Side-chain replacements in a nanobody against an SCP2 domain

The target was an SCP2 domain-containing protein from a Chloroflexota bacterium, and the sequence used may be just one domain of it.

Target: MASVADIFKALPSRFNAEKAGSFNASVLFDLSGDDGGQWHVVIANGQCDVGEGSIDNPTATIRMAASDYADMVSGKLNPMAAFMTGKVKVEGDLNTVMKFQQIFGM

The starting binder was a 124-residue nanobody (VHH), numbered here sequentially and not by an antibody scheme.

Starting binder: QVQLQQSGGGLVQAGGSLRLSCAASGRTSSIVVNGWFRQAPGKEREFVGGIFKRGGFATYADSVRGRFTISRDDAKATVYLQMNSLKPEDTAVYYCATILSSSGTLIFGGGPIWGQGTQVTVSS

In silico complex, binder last:
């Protein structure tokens, strides 16, 4: 089973620069439980940078269990289903999270 | 508060179509996501599809993609599930659901607001 770190290391390969266009934002992932931690994704100038740890003033924060995040990325858990059942919690700009889904194919 | 009233279910032959309705009342401006779930006898409730109110982005479970469509009538605060090419496996109680937010932020522990359920039965 892929670790959260492996998932975030692979995330730039899912980045769709065409769908991103001129979109700029930062998203903080606050993952709980085993294999949890904080990760950030910055989208700027048609590029994506991923790093471990918190960032100041993210455009949105996504909070969920690390195991649910892994299930989401592997296709076992539909992202909309996760959101609607409370497995994913969003703080900040929800439109950013919606755009994030489009850009990374999630 | 938001309340959801469902209608439009029933019995239909395989290959047929039904449209389910989910009318919202109350503080409907708080709605950020509308969704549909279903529960067949002896099974857990499963996701069918959902749509963000803003932007109209919709996604569907693989088992219904291409056959089911979610649409909205914002003036009536009503969400529809158009179900085409129905199969006996689609037999279930269908529930509409909403996620509420006052500022676009989902609050922990809020969970979705559920409709009362509508039976759909597809005969072979």
């Amino acid at each position: 089973m892929a670790s959260v770190a492996d998932i975030f290391k692979a995330l730039p390969s899912r980045f769709n620069a065409e769908k991103a266009g001129s979109f700029n934002a930062s998203v903080l992932f606050d993952l709980s439980g085993d294999d949890g931690g904080q990760w950030h994704v910055v989208i700027a100038n048609g590029q994506c940078d991923v790093g471990e740890g918190s960032i100041d003033n993210p455009t949105a924060t996504i909070r969920m269990a690390a195991s649910d995040y892994a299930d989401m990325v592997s296709g076992k858990l539909n992202p909309m289903a996760a959101f609607m059942t409370g497995k994913v919690k969003v703080e900040g700009d929800l439109n950013t999270v919606m755009k994030f889904q489009q850009i990374f194919g999630m | 508060q938001v309340q959801l009233q469902q209608s439009g279910g029933g019995l239909v032959q395989a290959g047929g179509s039904l449209r389910l309705s989910c009318a919202a009342s109350g503080r409907t401006s708080s709605i950020v996501v509308n969704g549909w779930f279903r529960q067949a006898p002896g099974k857990e409730r499963e996701f069918v599809g959902g749509i963000f109110k803003r932007g109209g982005f919709a996604t569907y479970a693989d088992s219904v993609r291409g056959r089911f469509t979610i649409s909205r009538d914002d003036a009536k605060a009503t969400v529809y599930l158009q179900m085409n090419s129905l199969k006996p496996e689609d037999t279930a109680v269908y529930y509409c659901a909403t996620i509420l937010s006052s500022s676009g932020t989902l609050i922990f522990g809020g969970g979705p607001i559920w409709g009362q359920g509508t039976q759909v039965t597809v005969s072979s």

The site included a largely hydrophobic helical surface bearing Met80, Ala81, Phe83, Met84, Thr85, Leu94 and Met98, a strand from Lys89 to Glu91, and the loop residues Asn78 and Gly92. All structures and binding outcomes below were estimated by computation, and none was measured.

At the start, the binder's framework residues Phe37 and Phe47 rested on the target's Met84 and Thr85 and its Asn78, Met80 and Ala81, respectively. Val32 and Val33 of CDR1, Phe52 and Thr59 of CDR2, and Ile99 and Pro112 of CDR3 added further packing. Each candidate was built on the current lead and compared with it.

The binder bearing V33L and R54N was predicted to stick to the target less well than the current lead. Leu33 met the same target residues as valine had, Met80, Phe83 and Met84, so its extra carbon found no new partner. In CDR2, Arg54 had grazed the target's Asn95 and Met98, whereas asparagine reached only Met98. These small differences did not clearly explain the decline.

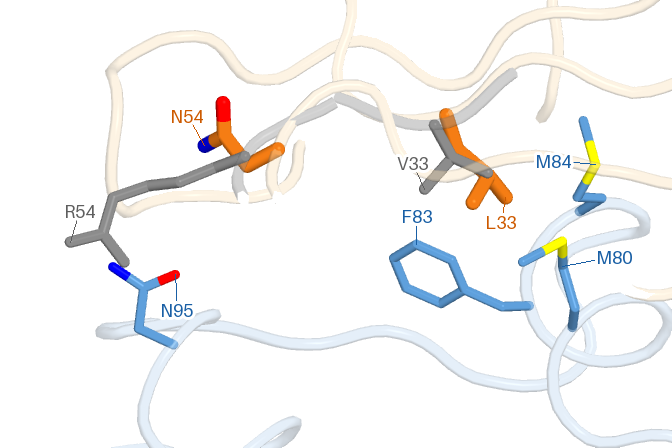
V33L and R54N near target Met80, Phe83, Met84 and Asn95, with old side chains gray, new ones orange and target residues blue. Each close-up shows one of several predicted models, with close polar atoms joined by dashes; the description keeps to bonds found in a majority of the models.

Once G50A and R54I were made in CDR2, the modelled interaction was undermined. Ala50 packed against the target's Met80, which glycine had only brushed, and Ile54 kept arginine's faint contacts with Asn95 and Met98. Added contact thus did not guarantee improvement. Both candidates so far had removed Arg54, so its loss may have contributed.

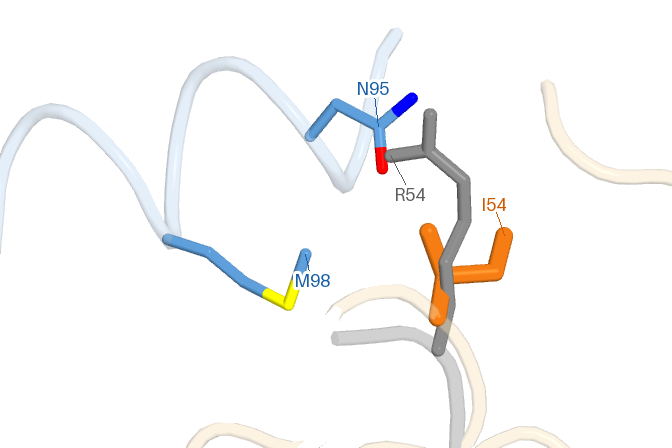
R54I beside target Asn95 and Met98.

In the G50D, F52Y variant, predicted recognition was far poorer, and no reliable binding pose emerged. The binder's Phe52 had lain against the target's Met80, Leu94 and Met98, with Gly50 close to Met80. Placing a carboxylate and a hydroxyl near such nonpolar groups could cost hydration without supplying hydrogen-bond partners.

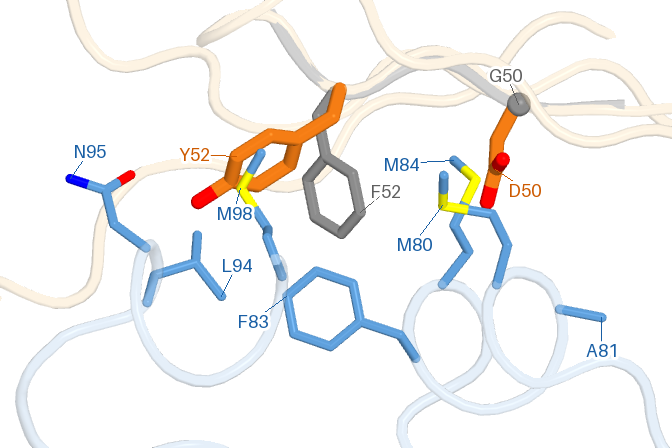
F52Y and G50D laid onto the earlier pose, near target Met80, Phe83, Leu94 and Met98.

A candidate combining V33M and F108D was computed to bind about as strongly as the current lead. Flexible Met33 retained the target's Met80, Phe83 and Met84. In CDR3, Asp108 gave up phenylalanine's marginal contact with the target's Lys89, while the binder's Leu106 gained packing on Leu94. With no net advantage, the pair was not adopted.

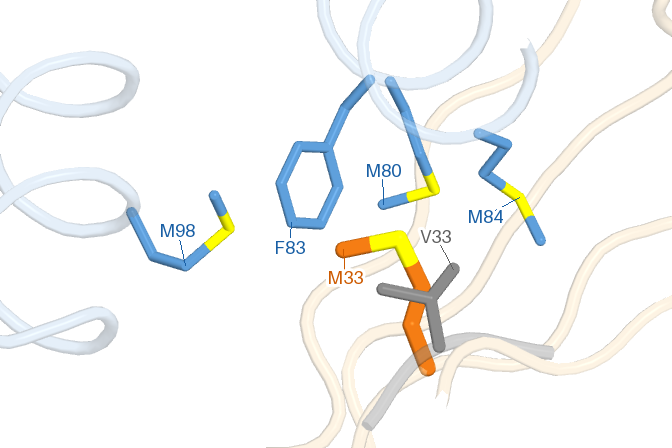
V33M among target Met80, Phe83, Met84 and Met98.

The binder bearing V33F and F52L was expected to stick far less well, and could not be placed on the target with confidence. Both original side chains had packed on the target's Met80. A rigid ring at position 33 may have crowded this shared surface, while leucine at 52 may have covered it less fully.

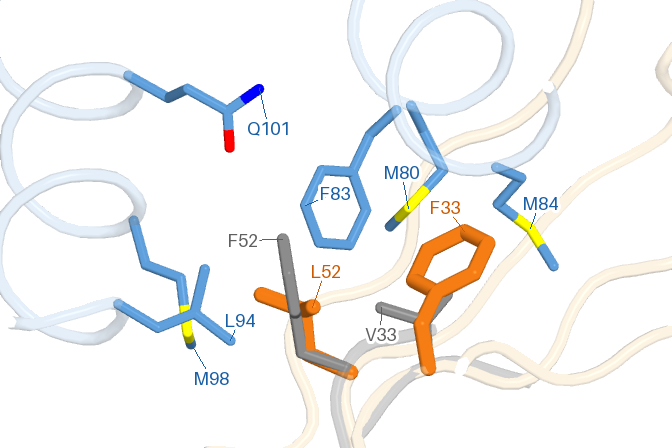
F52L and V33F laid onto the earlier pose, near target Met80, Phe83, Met84 and Leu94.

With F52W, I99L and L106W, the predicted interaction was roughly preserved. Trp52 kept the target's Met80 and Met98, traded Leu94 for Phe83 and hydrogen-bonded to Gln101, against which the binder's Phe57 now packed. Leu99 stayed on the target's Phe83 and Met84, and Trp106 rested on Glu91 where leucine had skimmed Val90. Large rings were accommodated without evident benefit, and the lead stood.

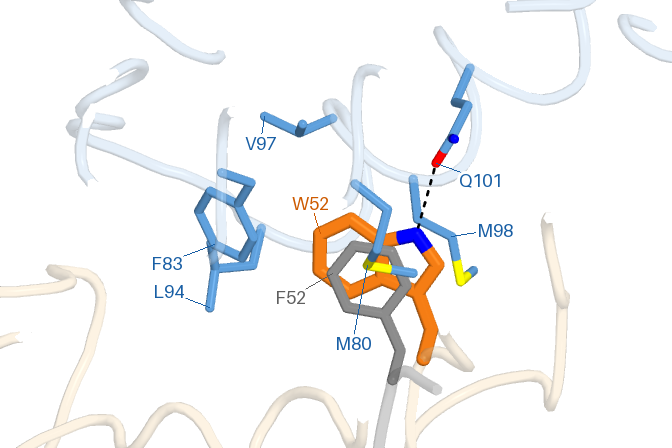
F52W with target Met80, Phe83, Leu94, Met98 and Gln101.

In the I99L, T105K variant, modelled recognition was essentially intact. Leucine again reproduced isoleucine's packing on the target's Phe83 and Met84. Lys105 lost threonine's light contacts with the target's Val90 and Gly92, and the binder's Phe52 slipped off Leu94. These contacts appeared dispensable here, but neither replacement was kept.

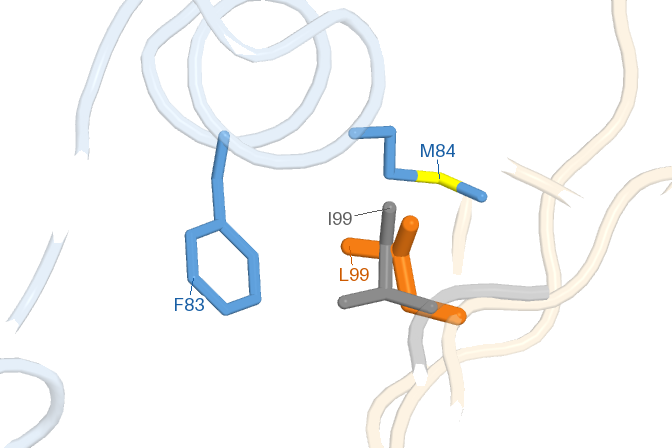
I99L against target Phe83 and Met84.

A candidate with G50R and I51E was predicted to bind far more weakly, with no dependable pose. Both CDR2 positions had been at the fringe of the target's Met80. Two charged side chains probably suited this hydrophobic neighborhood poorly, and arginine needed much more room than glycine.

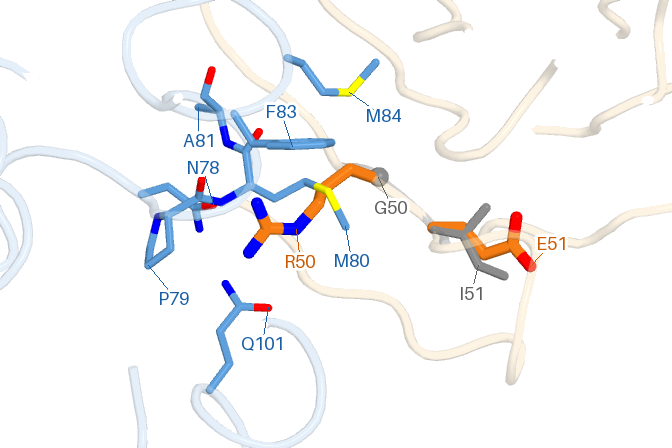
G50R and I51E laid onto the earlier pose, near target Asn78, Met80, Ala81 and Met84.

The binder bearing G50N and L106M was computed to stick less well. Asn50 pressed on the target's Met80, but the binder's Val33 and Thr59 lost their packing there, suggesting displacement. Met106, in place of a leucine that skimmed Val90, packed on the target's Gly92 and formed a main-chain hydrogen bond with it. Even with the binder's Phe108 newly against Val90, the gains apparently fell short of the losses.

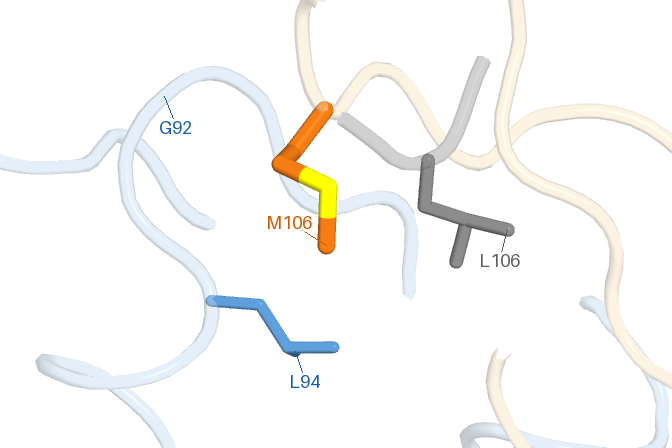
L106M near target Gly92 and Leu94, with the old binder laid onto the new pose.

Once T98Y and G104Y were made in CDR3, the predicted interaction was weakened. Tyr98 lost threonine's slight contact with the target's Met84, and Tyr104 only grazed Gly92, where glycine had made no lasting contact. The binder's Phe52 also left the target's Leu94. Neither ring found a surface to cover, and the starting binder remained the lead.

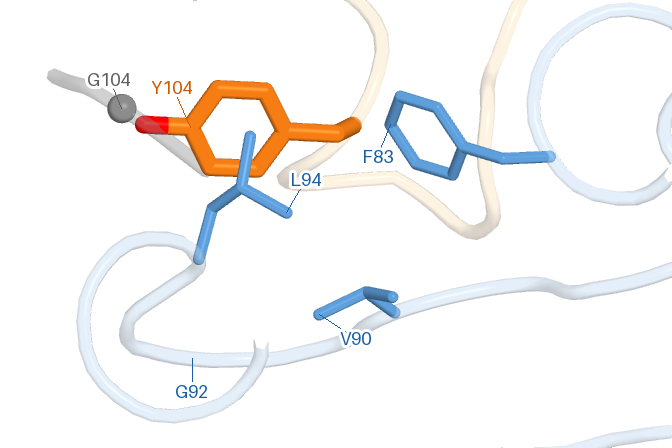
G104Y near target Phe83, Val90, Gly92 and Leu94, with the old binder laid onto the new pose.

In the I99V, F108Y variant, predicted recognition was better. The smaller Val99 still packed on the target's Phe83 and Met84. Whereas Phe108 had merely brushed Lys89, Tyr108 lay against the target's Phe83, Val90 and Leu94 and made a backbone-to-backbone hydrogen bond with Val90. Because that bond did not involve the new hydroxyl, the gain plausibly came from CDR3 settling along the target's strand, though either replacement could have enabled this. The candidate became the current lead.

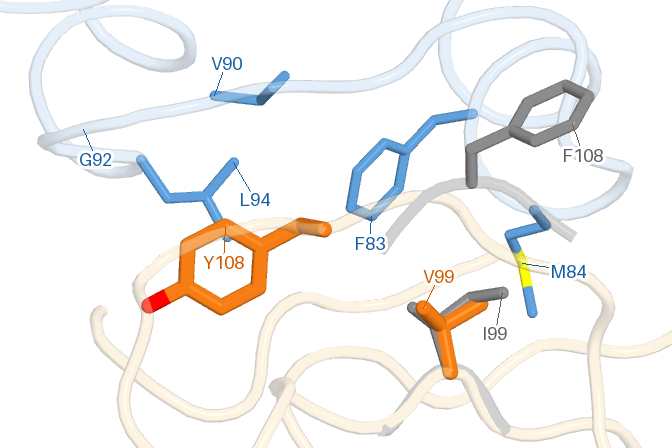
F108Y and I99V with target Phe83, Met84, Val90 and Leu94, the old binder laid onto the new pose.

A candidate adding F52M and G111D was expected to bind more strongly than that lead, and both replacements were carried forward. Met52 kept the target's Met80, Leu94 and Met98 but gave up Phe83. Asp111 only just reached Met84, where glycine had no stable contact, yet its neighbors engaged: the binder's Gly109 backbone hydrogen-bonded to the target's Lys89, and Gly110 to the backbone of Phe83. The binder's Phe57 also gained Met80, while Val32 lost Leu94. Replacing a flexible glycine may have steadied CDR3, although methionine's share could not be separated.

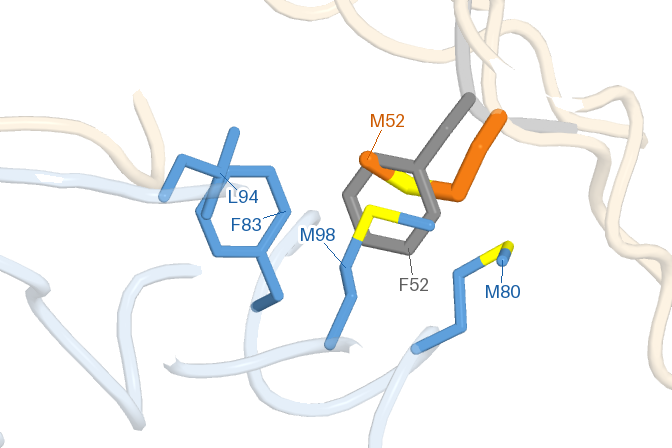
F52M among target Met80, Phe83, Leu94 and Met98.

The binder bearing G50Y and P112L was predicted to stick far less well, and yielded no convincing pose. Gly50 had lightly touched the target's Met80, and Pro112 its Met84. Tyrosine probably overfilled the space beside Met80, and losing proline may also have loosened CDR3.

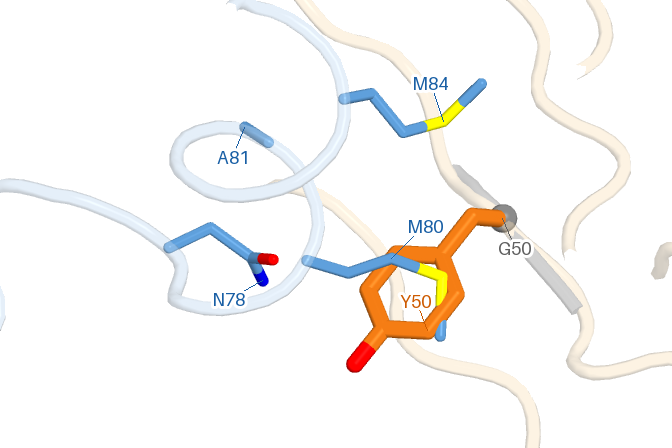
G50Y laid onto the earlier pose, near target Asn78, Met80, Ala81 and Met84.

Once V32I, V33A and L106N were made, the modelled interaction was strengthened, and this candidate took over as lead. Ile32 held the target's Phe83 as valine had. Ala33 withdrew from Met80 and barely met Phe83 and Met84, while the binder's Met52 regained Phe83 and Phe57 left Met80. Asn106 kept the backbone hydrogen bond that leucine had by then formed with the target's Gly92, and added packing there. Shrinking position 33 may have let its neighbors fit better, but no replacement was tested alone.

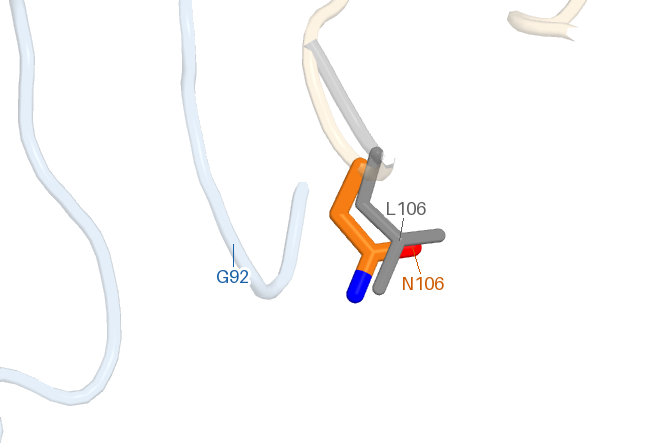
L106N beside target Gly92.

In the G50S, I51L, G110I variant, computed recognition was far poorer. Ser50 only skimmed the target's Met80 and Met84, and Leu51 lost its faint contact with Met80. Ile110 no longer made glycine's backbone hydrogen bond with the target's Phe83, perhaps because a branched residue could not adopt the same conformation. The binder's Met52 lost Met98 and Thr59 lost a hydrogen bond to Asn78, although Pro112 gained packing on Met84 and Thr85.

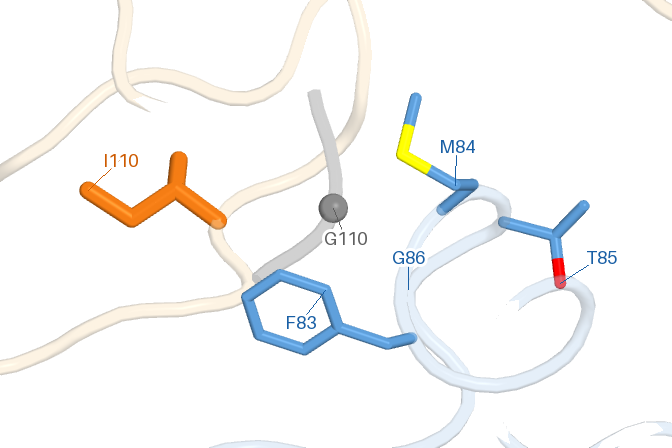
G110I near target Phe83, Met84, Thr85 and Gly86.

A candidate with I51L, N106D and D111E was predicted to bind more weakly. Leu51 still brushed the target's Met80, Asp106 kept asparagine's contacts with Gly92, and Glu111 grazed Thr85 instead of Met84. The likelier cost lay elsewhere: hydrogen bonds from the binder's Thr59 to Asn78 and Gly110 to Phe83 disappeared, despite new packing by Phe57 on Met80 and Pro112 on Met84.

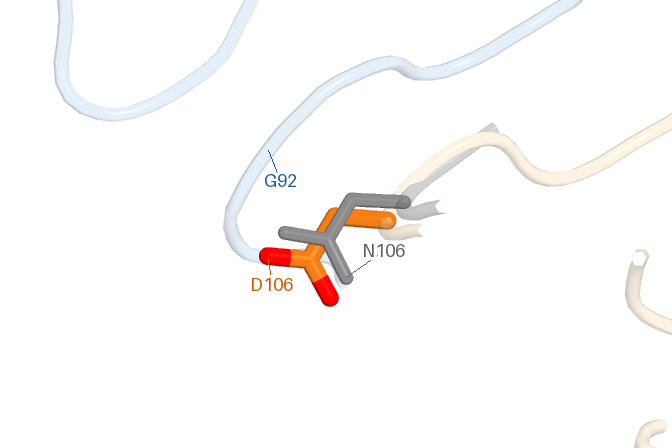
N106D beside target Gly92.

The binder bearing N34Y and G110A was expected to stick far less well. In CDR1, tyrosine touched the target's Met84 as lightly as asparagine had. Ala110 lost the backbone bond to the target's Phe83 and only grazed Lys89, while the binder's Pro112 moved against Met84. Even a methyl group seemed too much at 110, though Tyr34 may have shared the blame.

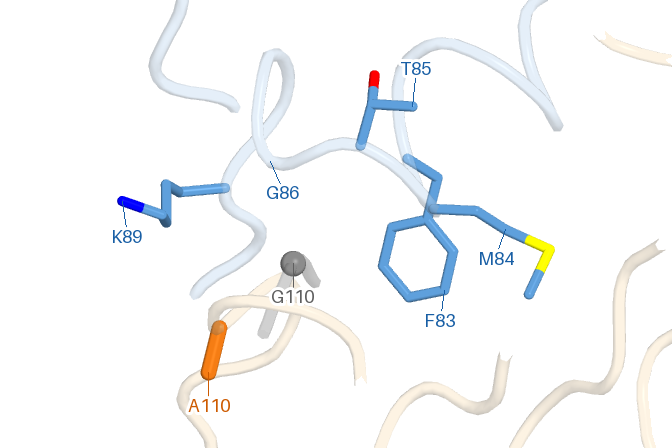
G110A near target Phe83, Met84, Gly86 and Lys89.

Once G110M and P112L were made, the predicted interaction was severely undermined. Met110 packed on the target's Lys89, and Leu112 sat more firmly on Met84 than proline had, but the backbone bond to Phe83 was again absent. Extra side-chain contact apparently could not make up for it.

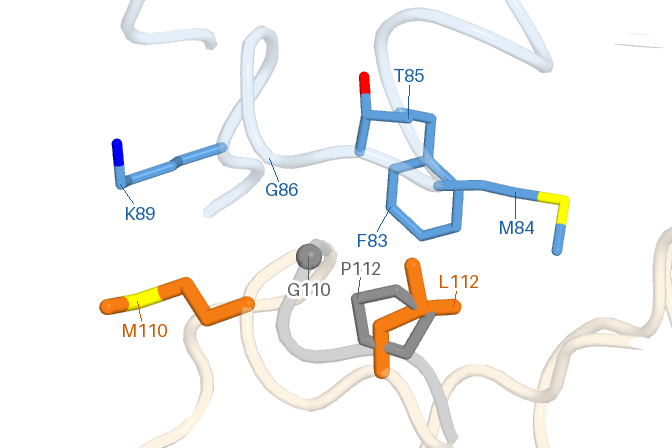
G110M and P112L near target Phe83, Met84, Thr85 and Lys89.

The best design therefore carried V32I, V33A, F52M, I99V, L106N, F108Y and G111D. It had a confidently modelled interface and was predicted to bind far better than the starting binder.

Final binder: QVQLQQSGGGLVQAGGSLRLSCAASGRTSSIIANGWFRQAPGKEREFVGGIMKRGGFATYADSVRGRFTISRDDAKATVYLQMNSLKPEDTAVYYCATVLSSSGTNIYGGDPIWGQGTQVTVSS

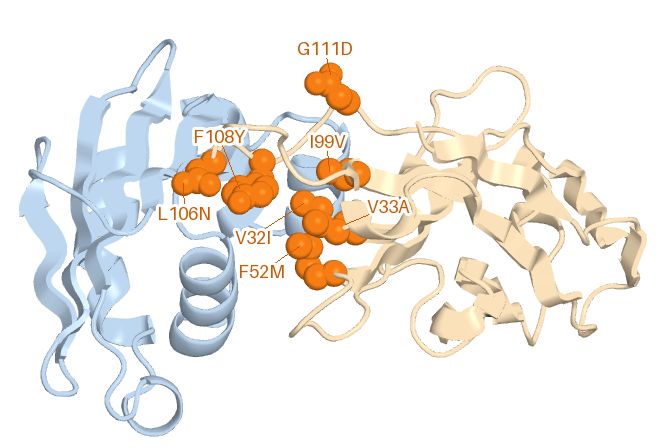
The final complex, with the target pale blue, the binder pale orange and side chains that differ from the start as orange spheres.

For this target, the predictions favored hydrophobic cover of the helical surface. The binder's Phe37 and Phe47 lay over the stretch from Asn78 to Thr85, Ile32 on Phe83, Val99 on Met84, and flexible Met52 across Met80, Phe83 and Met98. Thr59 packed on Met80 and offered a hydrogen bond to Asn78. They also favored a CDR3 attached through its backbone, with Asn106 bonded to the target's Gly92, Tyr108 to Val90 and Gly110 to Phe83. The aromatic ring at 108 covered Phe83, Val90 and Leu94, and Ile107 rested on Glu91.

Although replacements were always tested in groups, the predictions favored a small side chain at binder position 33, aspartate at 111 and glycine at both 50 and 110, since every candidate that replaced either glycine fared worse. They argued against bulk or charge beside the target's Met80, and against gaining side-chain contact at the expense of the backbone hydrogen bond to Phe83.